Mutating an antibody Fv against a KTSC domain-containing protein

The target is a KTSC domain-containing protein: MSIPEMVPVASSNVAEIGHDANTEVLFIRFNDGSLYTYKGVPVFEYEGLLSADSVGSYLHRNIKGNYPYERIG

The starting Fv, numbered sequentially along each chain, is: VH: EVQLVESGGGLVQPGGSLRLSCAASGFKNSKIQMHWVRQAPGKGLEWVAYIFEIGGLIYYADSVKGRFTISADTSKNTAYLQMNSLRAEDTAVYYCARFDFWYDDSSGTLHISDYWGQGTLVTVSS VL: DIQMTQSPSSLSASVGDRVTITCRASQSIRNYLAWYQQKPGKAPKLLIYSASSLQSGVPSRFSGSRSGTDFTLTISSLQPEDFATYYCQQYSSRPWTFGQGTKVEIK

In silico complex, binder last:
Amino acid sequence: MSIPEMVPVASSNVAEIGHDANTEVLFIRFNDGSLYTYKGVPVFEYEGLLSADSVGSYLHRNIKGNYPYERIG
Amino acid sequence: EVQLVESGGGLVQPGGSLRLSCAASGFKNSKIQMHWVRQAPGKGLEWVAYIFEIGGLIYYADSVKGRFTISADTSKNTAYLQMNSLRAEDTAVYYCARFDFWYDDSSGTLHISDYWGQGTLVTVSS
Amino acid sequence: DIQMTQSPSSLSASVGDRVTITCRASQSIRNYLAWYQQKPGKAPKLLIYSASSLQSGVPSRFSGSRSGTDFTLTISSLQPEDFATYYCQQYSSRPWTFGQGTKVEIK
Repeated sequence: MSIPEMVPVASSNVAEIGHDANTEVLFIRFNDGSLYTYKGVPVFEYEGLLSADSVGSYLHRNIKGNYPYERIG
Repeated sequence: EVQLVESGGGLVQPGGSLRLSCAASGFKNSKIQMHWVRQAPGKGLEWVAYIFEIGGLIYYADSVKGRFTISADTSKNTAYLQMNSLRAEDTAVYYCARFDFWYDDSSGTLHISDYWGQGTLVTVSS
Repeated sequence: DIQMTQSPSSLSASVGDRVTITCRASQSIRNYLAWYQQKPGKAPKLLIYSASSLQSGVPSRFSGSRSGTDFTLTISSLQPEDFATYYCQQYSSRPWTFGQGTKVEIK
């Protein structure tokens, strides 16, 4: 699994976000350096995260409960 | 007020080129995210191309791959569709559109705000 | 590509009728399905997203439902302003794809 281009975000918890549209995997790097993947995430969710007033809130409300995830780093 | 305004349509011969522009105004963020959707006369809607500038995402429908190029100029809040090697079947009204996915606290669900331009007609004929 | 098969291609109805339009996805799209209304010479307008969620400002006579890969748009009591063409569209994966459209005409 290749890590896509990661985009920095302004958030108290999240450092950067990436998305691989071919595999539909969302990548979240947290400020502590940990890296998580969320599977089956359409591109529109990645766009929503990058445009959100609160990345943390969007992630918690729309992503965490709807997509299986795994820590990979 | 949020607006999308297309320009650049016109009459062109097969094999010719046109560049469409979609100027965005009134959006709170400056991140360019834009779709081109076309509609041939009397026909349905067909998604054509997509750019999400900040994510580095660009996609094309198979019917236009290799002939059309989507791009963006953040300083002008404008997306472009460069159309080369035009064919008669490319004749259509071309809409630019934006779809903002956001969380609505009042409903507790994800929402979509859709924005569309007025459309610009491209006619490809000899 | 995910194909969206929409039916019927057209229908005639009277004001007050219940109208049902269907759309079938060629594979699972979960609930990532939108319905649009388009009037002649105008851009499409989003009515329903997430299969059943009503867009703000859209009258409550519009509704959407899902059963597996089958989706339905219903207008409970057709009004004069509802004579238009309706499209389904999946946004689960690229490329985004539309159904062929259903023209709702006055009887």

All structures and binding outcomes here are computational predictions, not laboratory measurements.

Round 1 tries VL Arg30Asn, replacing an arginine that hydrogen-bonds to the backbone of target Gly40. The mutation is predicted to be neutral, and the starting design remains the current lead. Asparagine makes no lasting contact, which suggests that this bond is dispensable.

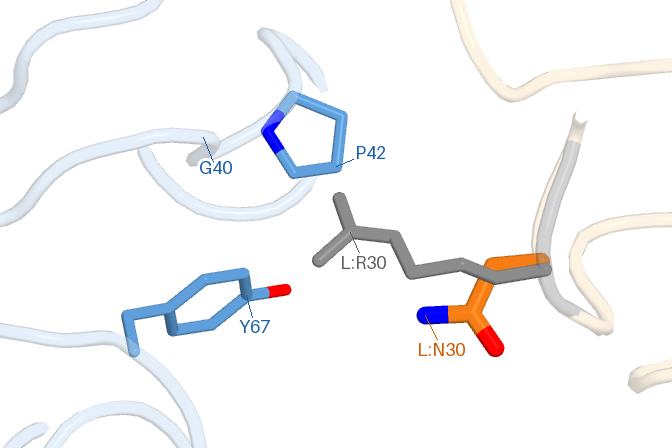
VL Arg30Asn, with the old side chain gray, the new one orange, and target Gly40, Pro42 and Tyr67 blue. Only one of the repeated predictions is pictured each time, with dashes for its possible hydrogen bonds; the discussion ignores those that don't recur across predictions.

Round 2 makes VH Ser113Glu, at a CDR-H3 position with no persistent target contact. It is expected to reduce affinity and is dropped. The variant cannot be placed reliably on the target, and the contacts offer no explanation.

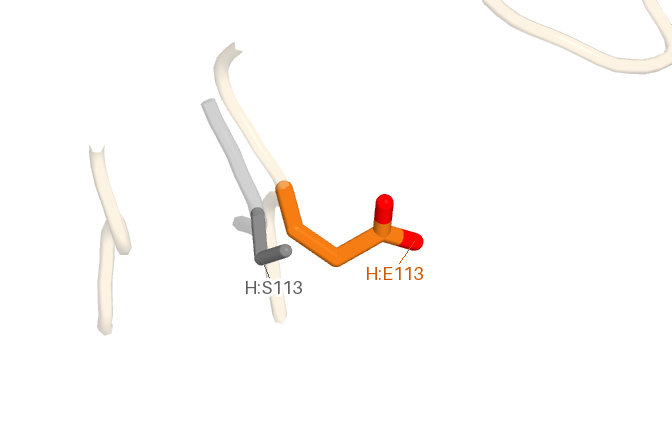
VH Ser113Glu, with no target residue close enough to show.

Round 3 tests VL Arg30Tyr, again replacing the partner of target Gly40. This is a poorer predicted binder, with an uncertain binding geometry. Since asparagine is tolerated, the bulky ring is a likelier cause than the loss of arginine.

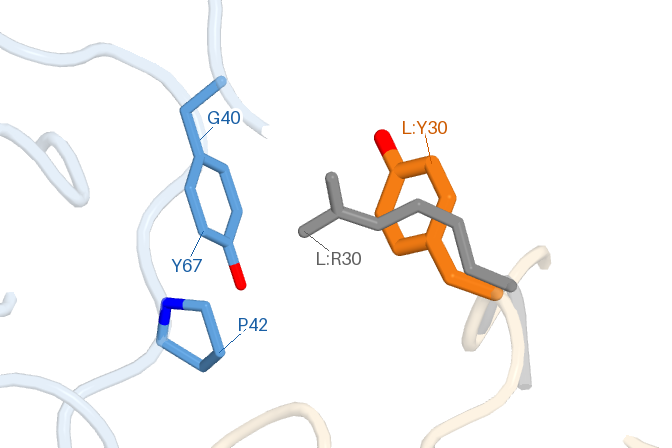
VL Arg30Tyr beside target Gly40, Pro42 and Tyr67.

Round 4 combines VH Lys31Gln + Tyr50Lys + Gly55Met. Lys31 hydrogen-bonds to the backbone of target Leu50, Tyr50 rests against target Val43 and hydrogen-bonds to Glu47, and Gly55 grazes target Val7 and Tyr46. The set is predicted to be deleterious and is discarded. No dependable complex emerges. Losing the ring or crowding the glycine site could be responsible, but the effects cannot be separated.

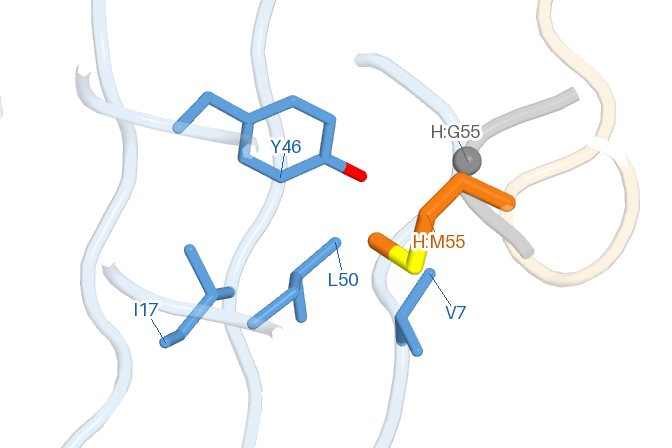
VH Gly55Met, overlaid on the current lead's pose, near target Val7, Ile17, Tyr46 and Leu50.

Round 5 introduces VH Ile54Trp where isoleucine contacts target Val7. The variant is expected to be a weaker binder. Its placement is unresolved, though the large indole may simply not fit.

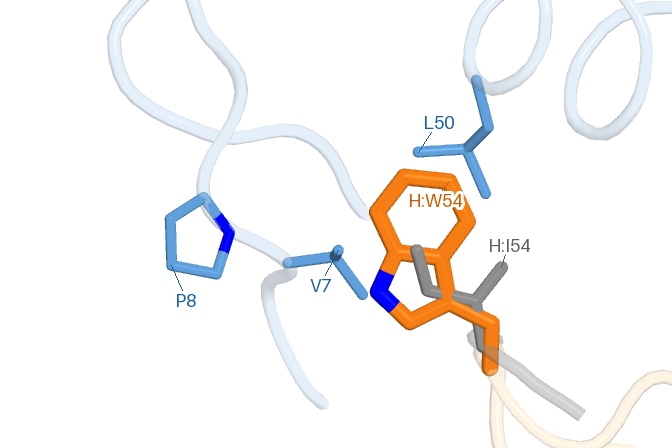
VH Ile54Trp with target Val7, Pro8 and Leu50.

Round 6 pairs VH Leu110Val + VL Ser92Gln. The leucine lies against target Tyr58, while the serine only brushes target Glu24 and Pro42. The pair is predicted to improve binding and becomes the current lead. VH Val110 meets target Phe44 and Asn62, and VL Gln92 and Ser93 both hydrogen-bond to target Glu24. VH Asp105 gains a salt bridge to target Arg61, while VH Lys31 and Tyr103 lose hydrogen bonds. Glutamine's longer reach and valine's compactness may let the interface resettle, but neither can be credited alone.

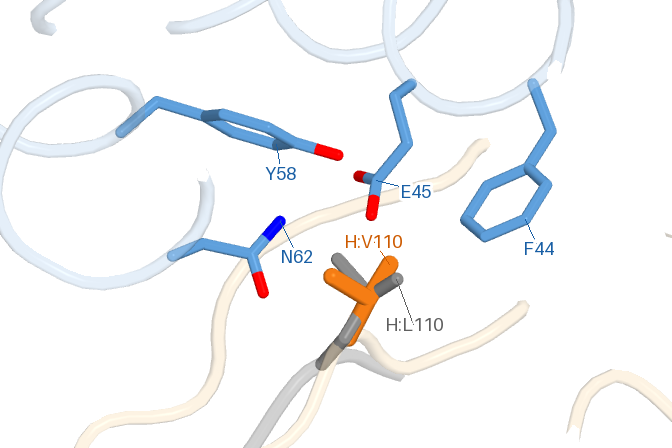
VH Leu110Val among target Phe44, Glu45, Tyr58 and Asn62.

Round 7 applies VH Val110Ile to the valine touching target Phe44 and Asn62. It is predicted to impair binding, so valine stays. Isoleucine keeps Asn62 but trades Phe44 for Tyr58, suggesting that even one extra carbon shifts the packing unfavorably.

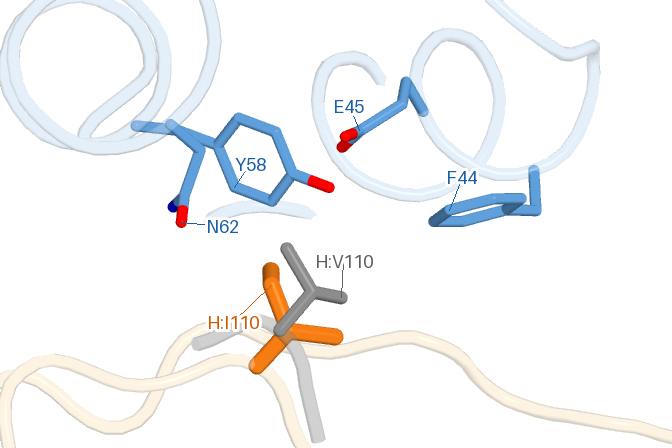
VH Val110Ile among target Phe44, Glu45, Tyr58 and Asn62.

Round 8 tries VH Tyr59Arg, where tyrosine now only skims target Ala21. Predicted binding is essentially unchanged, and the mutation is not kept. Arginine finds no stable partner, so the ring probably contributes little here.

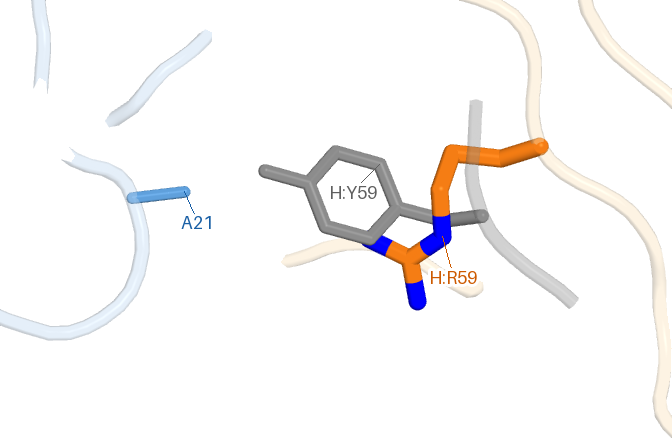
VH Tyr59Arg near target Ala21.

Round 9 makes VH Gln33Lys, changing a glutamine in marginal contact with target Glu47. The result is a poorer predicted binder. Lysine does form a salt bridge with Glu47, but VL Arg94 loses its hold on target Glu47 and Val43, and VH Asp105 loses its bridge to target Arg61. The new charge appears to displace more than it adds.

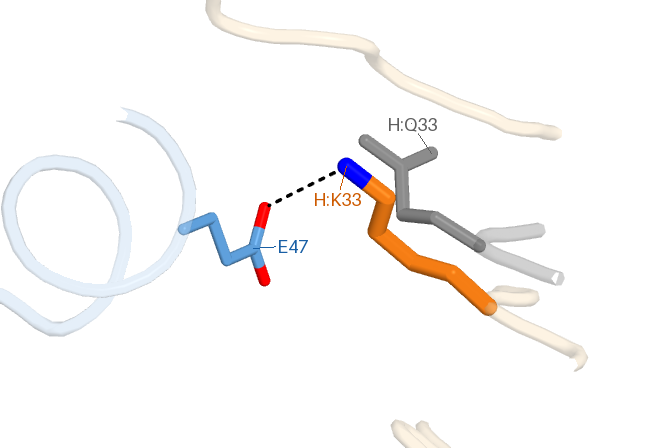
VH Gln33Lys beside target Glu47.

Round 10 tests VH Phe101Leu, at a CDR-H3 ring that sits against target Phe44. It is expected to reduce affinity sharply. The model settles on no reliable arrangement, plausibly because leucine cannot reproduce the broad contact between aromatic rings.

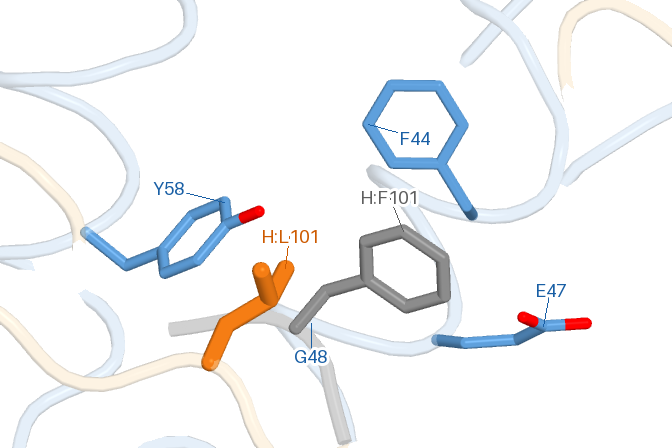
VH Phe101Leu with target Phe44, Glu47, Gly48 and Tyr58.

Round 11 changes the same partner of target Phe44 through VH Phe101Trp. This is expected to be a much weaker binder, again without a trustworthy pose. Aromatic character alone seems insufficient, and the site probably needs phenylalanine's size and shape.

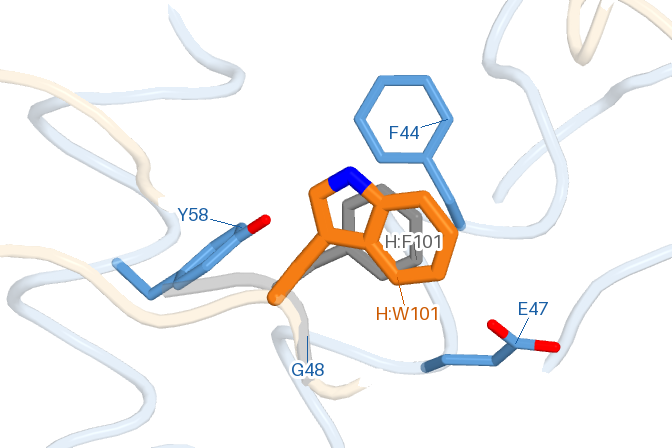
VH Phe101Trp with target Phe44, Glu47, Gly48 and Tyr58.

Round 12, VH Tyr103Phe, removes the hydroxyl from a ring contacting target Tyr58, Arg61 and Asn62. It is predicted to be beneficial and joins the current lead. The ring keeps those neighbors, VH Asp105 adds hydrogen bonds to target Ser57 and Arg61, and VH Val110 reaches target Tyr58, although VL Arg94 loses its salt bridge to target Glu47. With no hydroxyl to accommodate, the loop may seat more closely.

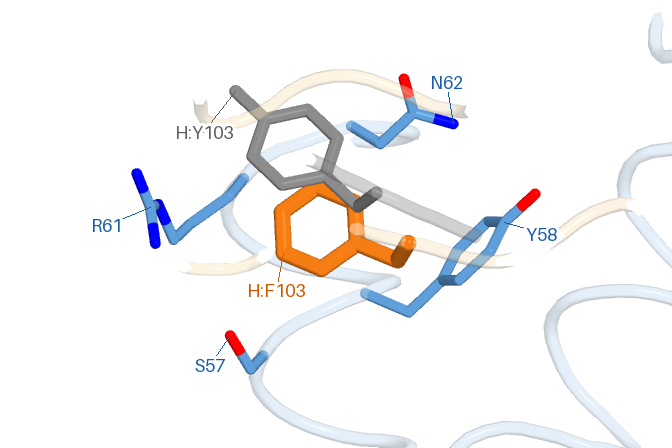
VH Tyr103Phe with target Ser57, Tyr58, Arg61 and Asn62.

Round 13 tries VH Leu57Ile, at a CDR-H2 residue leaning on target Tyr46. The mutation is predicted to impair binding and is set aside. Isoleucine still touches Tyr46 and VL Arg94 regains its salt bridge, so the contacts do not explain the result.

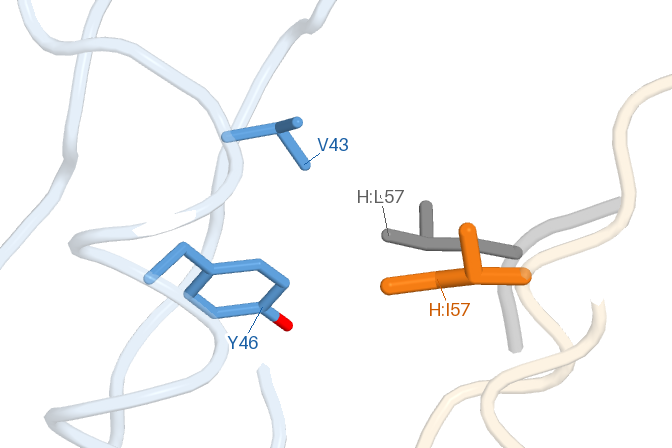
VH Leu57Ile near target Val43 and Tyr46.

Round 14 introduces VL Arg94Met. In the current lead, this arginine lies against target Val43 without a salt bridge. The change is expected to enhance affinity and is carried forward. Methionine contacts target Ala21 and Val43, VH Gln33 hydrogen-bonds to target Glu47, and VH Gly55 gains a backbone hydrogen bond with target Tyr46. A flexible nonpolar side chain likely suits this hydrophobic patch better than an unpaired charge.

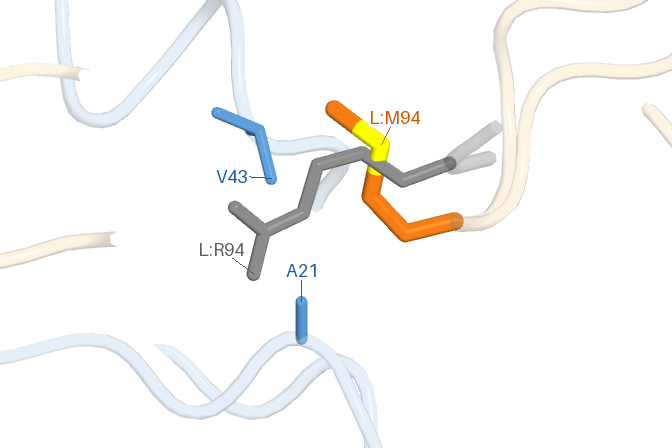
VL Arg94Met beside target Ala21 and Val43.

Round 15 combines VH Leu57Ile + VH Tyr59Lys + VL Tyr32Trp. Leu57 touches target Val43 and Tyr46, Tyr59 contacts target Ala21 and bonds to its backbone, and Tyr32 covers target Pro42 and Phe44 while hydrogen-bonding to Tyr67. The combination is a better predicted binder and becomes the current lead. VH Ile57 adds target Ala21, VH Lys59 hydrogen-bonds to target Asn22, and VL Trp32 preserves tyrosine's contacts, perhaps covering them more fully. VH Phe103 also gains target Ala52 and Ser57. Isoleucine alone is unfavorable in round 13, so it may depend on its new surroundings or be offset by its companions.

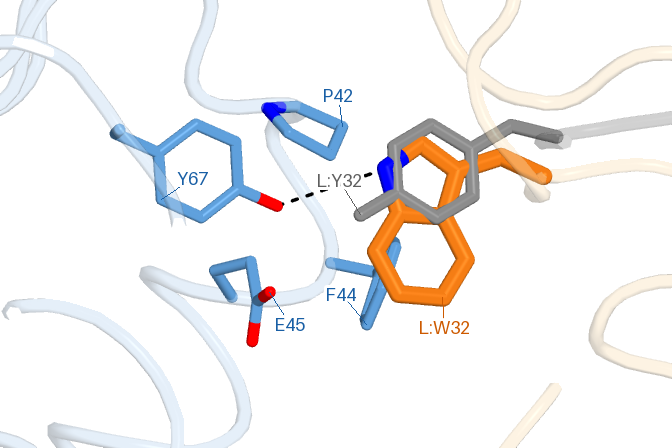
VL Tyr32Trp with target Pro42, Phe44, Glu45 and Tyr67.

Round 16 tests VH Phe101Tyr + VL Arg30Lys + VL Tyr91Glu. Both original rings contact target Phe44, while the arginine bonds to the backbone of target Gly40 and lies along Tyr67. The set is predicted to be deleterious and is not adopted. Those interactions largely persist, and VH Tyr101 also touches target Glu47. Added polarity around hydrophobic Phe44 is a plausible cost, though no single mutation is isolated.

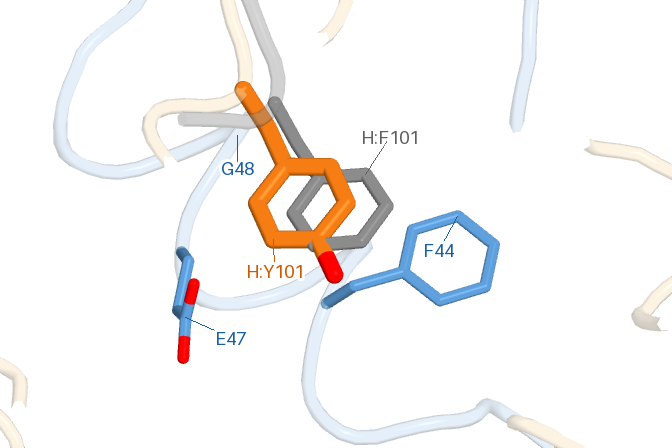
VH Phe101Tyr with target Phe44, Glu47 and Gly48.

Round 17 makes VH Asp105Tyr + VH Gly108Glu + VL Ser93Asn. Asp105 bonds to target Ser57 and forms a salt bridge with Arg61, Gly108 makes a backbone hydrogen bond with target Asn62, and Ser93 bonds to target Glu24. The variant is expected to be a far weaker binder. VH Tyr105 only grazes the target around Ala52 and Ser57, and VL Asn93 touches Glu24 without bonding. VH Glu108 takes over the Arg61 salt bridge, which apparently cannot compensate for the lost hydrogen bonds.

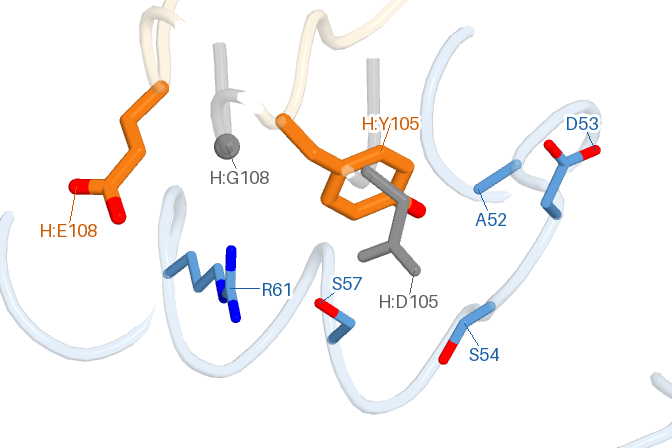
VH Asp105Tyr + Gly108Glu with target Ala52, Asp53, Ser54, Ser57 and Arg61.

Round 18 tries VH Tyr50Trp + Ile54Pro + Phe103Tyr. Tyr50 contacts target Val43 and bonds to Glu47, Ile54 brushes target Val7, and Phe103 sits against target Ala52, Ser57 and Tyr58. Together the mutations are predicted to impair binding severely. VH Trp50 loses Glu47, and VH Pro54 makes only glancing contacts. VH Tyr103 bonds to Ser57, while VH Asp105 loses that partner and approaches the like charge of target Asp53. Lost bonds and repulsion may both contribute.

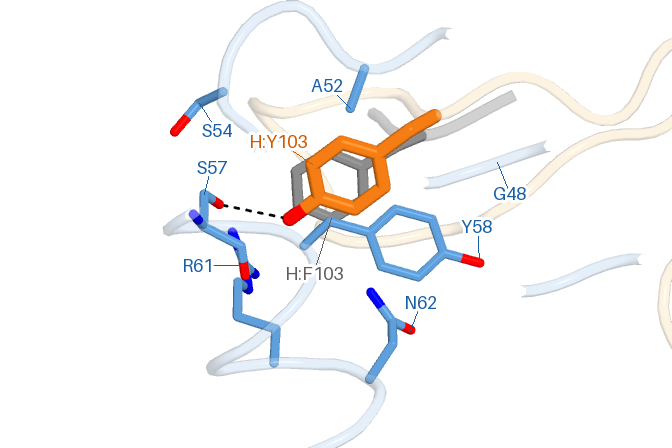
VH Phe103Tyr near target Ala52, Ser57, Tyr58 and Arg61.

The best design is the lead from round 15, a far better predicted binder than the start. It carries VH Leu57Ile + Tyr59Lys + Tyr103Phe + Leu110Val and VL Tyr32Trp + Ser92Gln + Arg94Met.

Its sequence is: VH: EVQLVESGGGLVQPGGSLRLSCAASGFKNSKIQMHWVRQAPGKGLEWVAYIFEIGGIIKYADSVKGRFTISADTSKNTAYLQMNSLRAEDTAVYYCARFDFWFDDSSGTVHISDYWGQGTLVTVSS VL: DIQMTQSPSSLSASVGDRVTITCRASQSIRNWLAWYQQKPGKAPKLLIYSASSLQSGVPSRFSGSRSGTDFTLTISSLQPEDFATYYCQQYQSMPWTFGQGTKVEIK

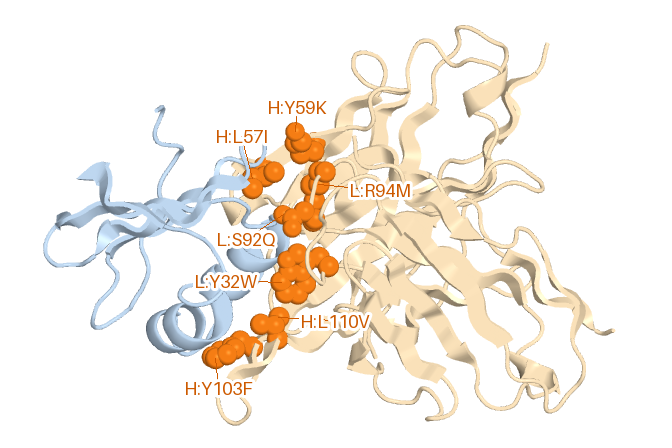
The final complex, with the target pale blue, the binder pale orange and the mutated side chains as orange spheres.

The predictions favor a binder that surrounds target Phe44 with aromatic rings, here VH Phe101, VL Trp32 and VL Tyr91. They also favor phenylalanine at VH 103 and compact valine at VH 110 against target Tyr58, and nonpolar side chains at VL 94 and VH 57 against target Val43. VH Phe52 covers target Tyr46 and Leu50, although alternatives there are untested. Around this packing, the preferred design offers neutral hydrogen-bond donors to the target's acids: VH Gln33 and Tyr50 for Glu47, and VL Gln92 and Ser93 for Glu24. It keeps the short, acidic VH Asp105 for target Ser57 and Arg61.

The predictions argue against resizing VH Phe101, putting bulky rings at VH 54 or VL 30, and adding a salt bridge at the expense of existing interactions.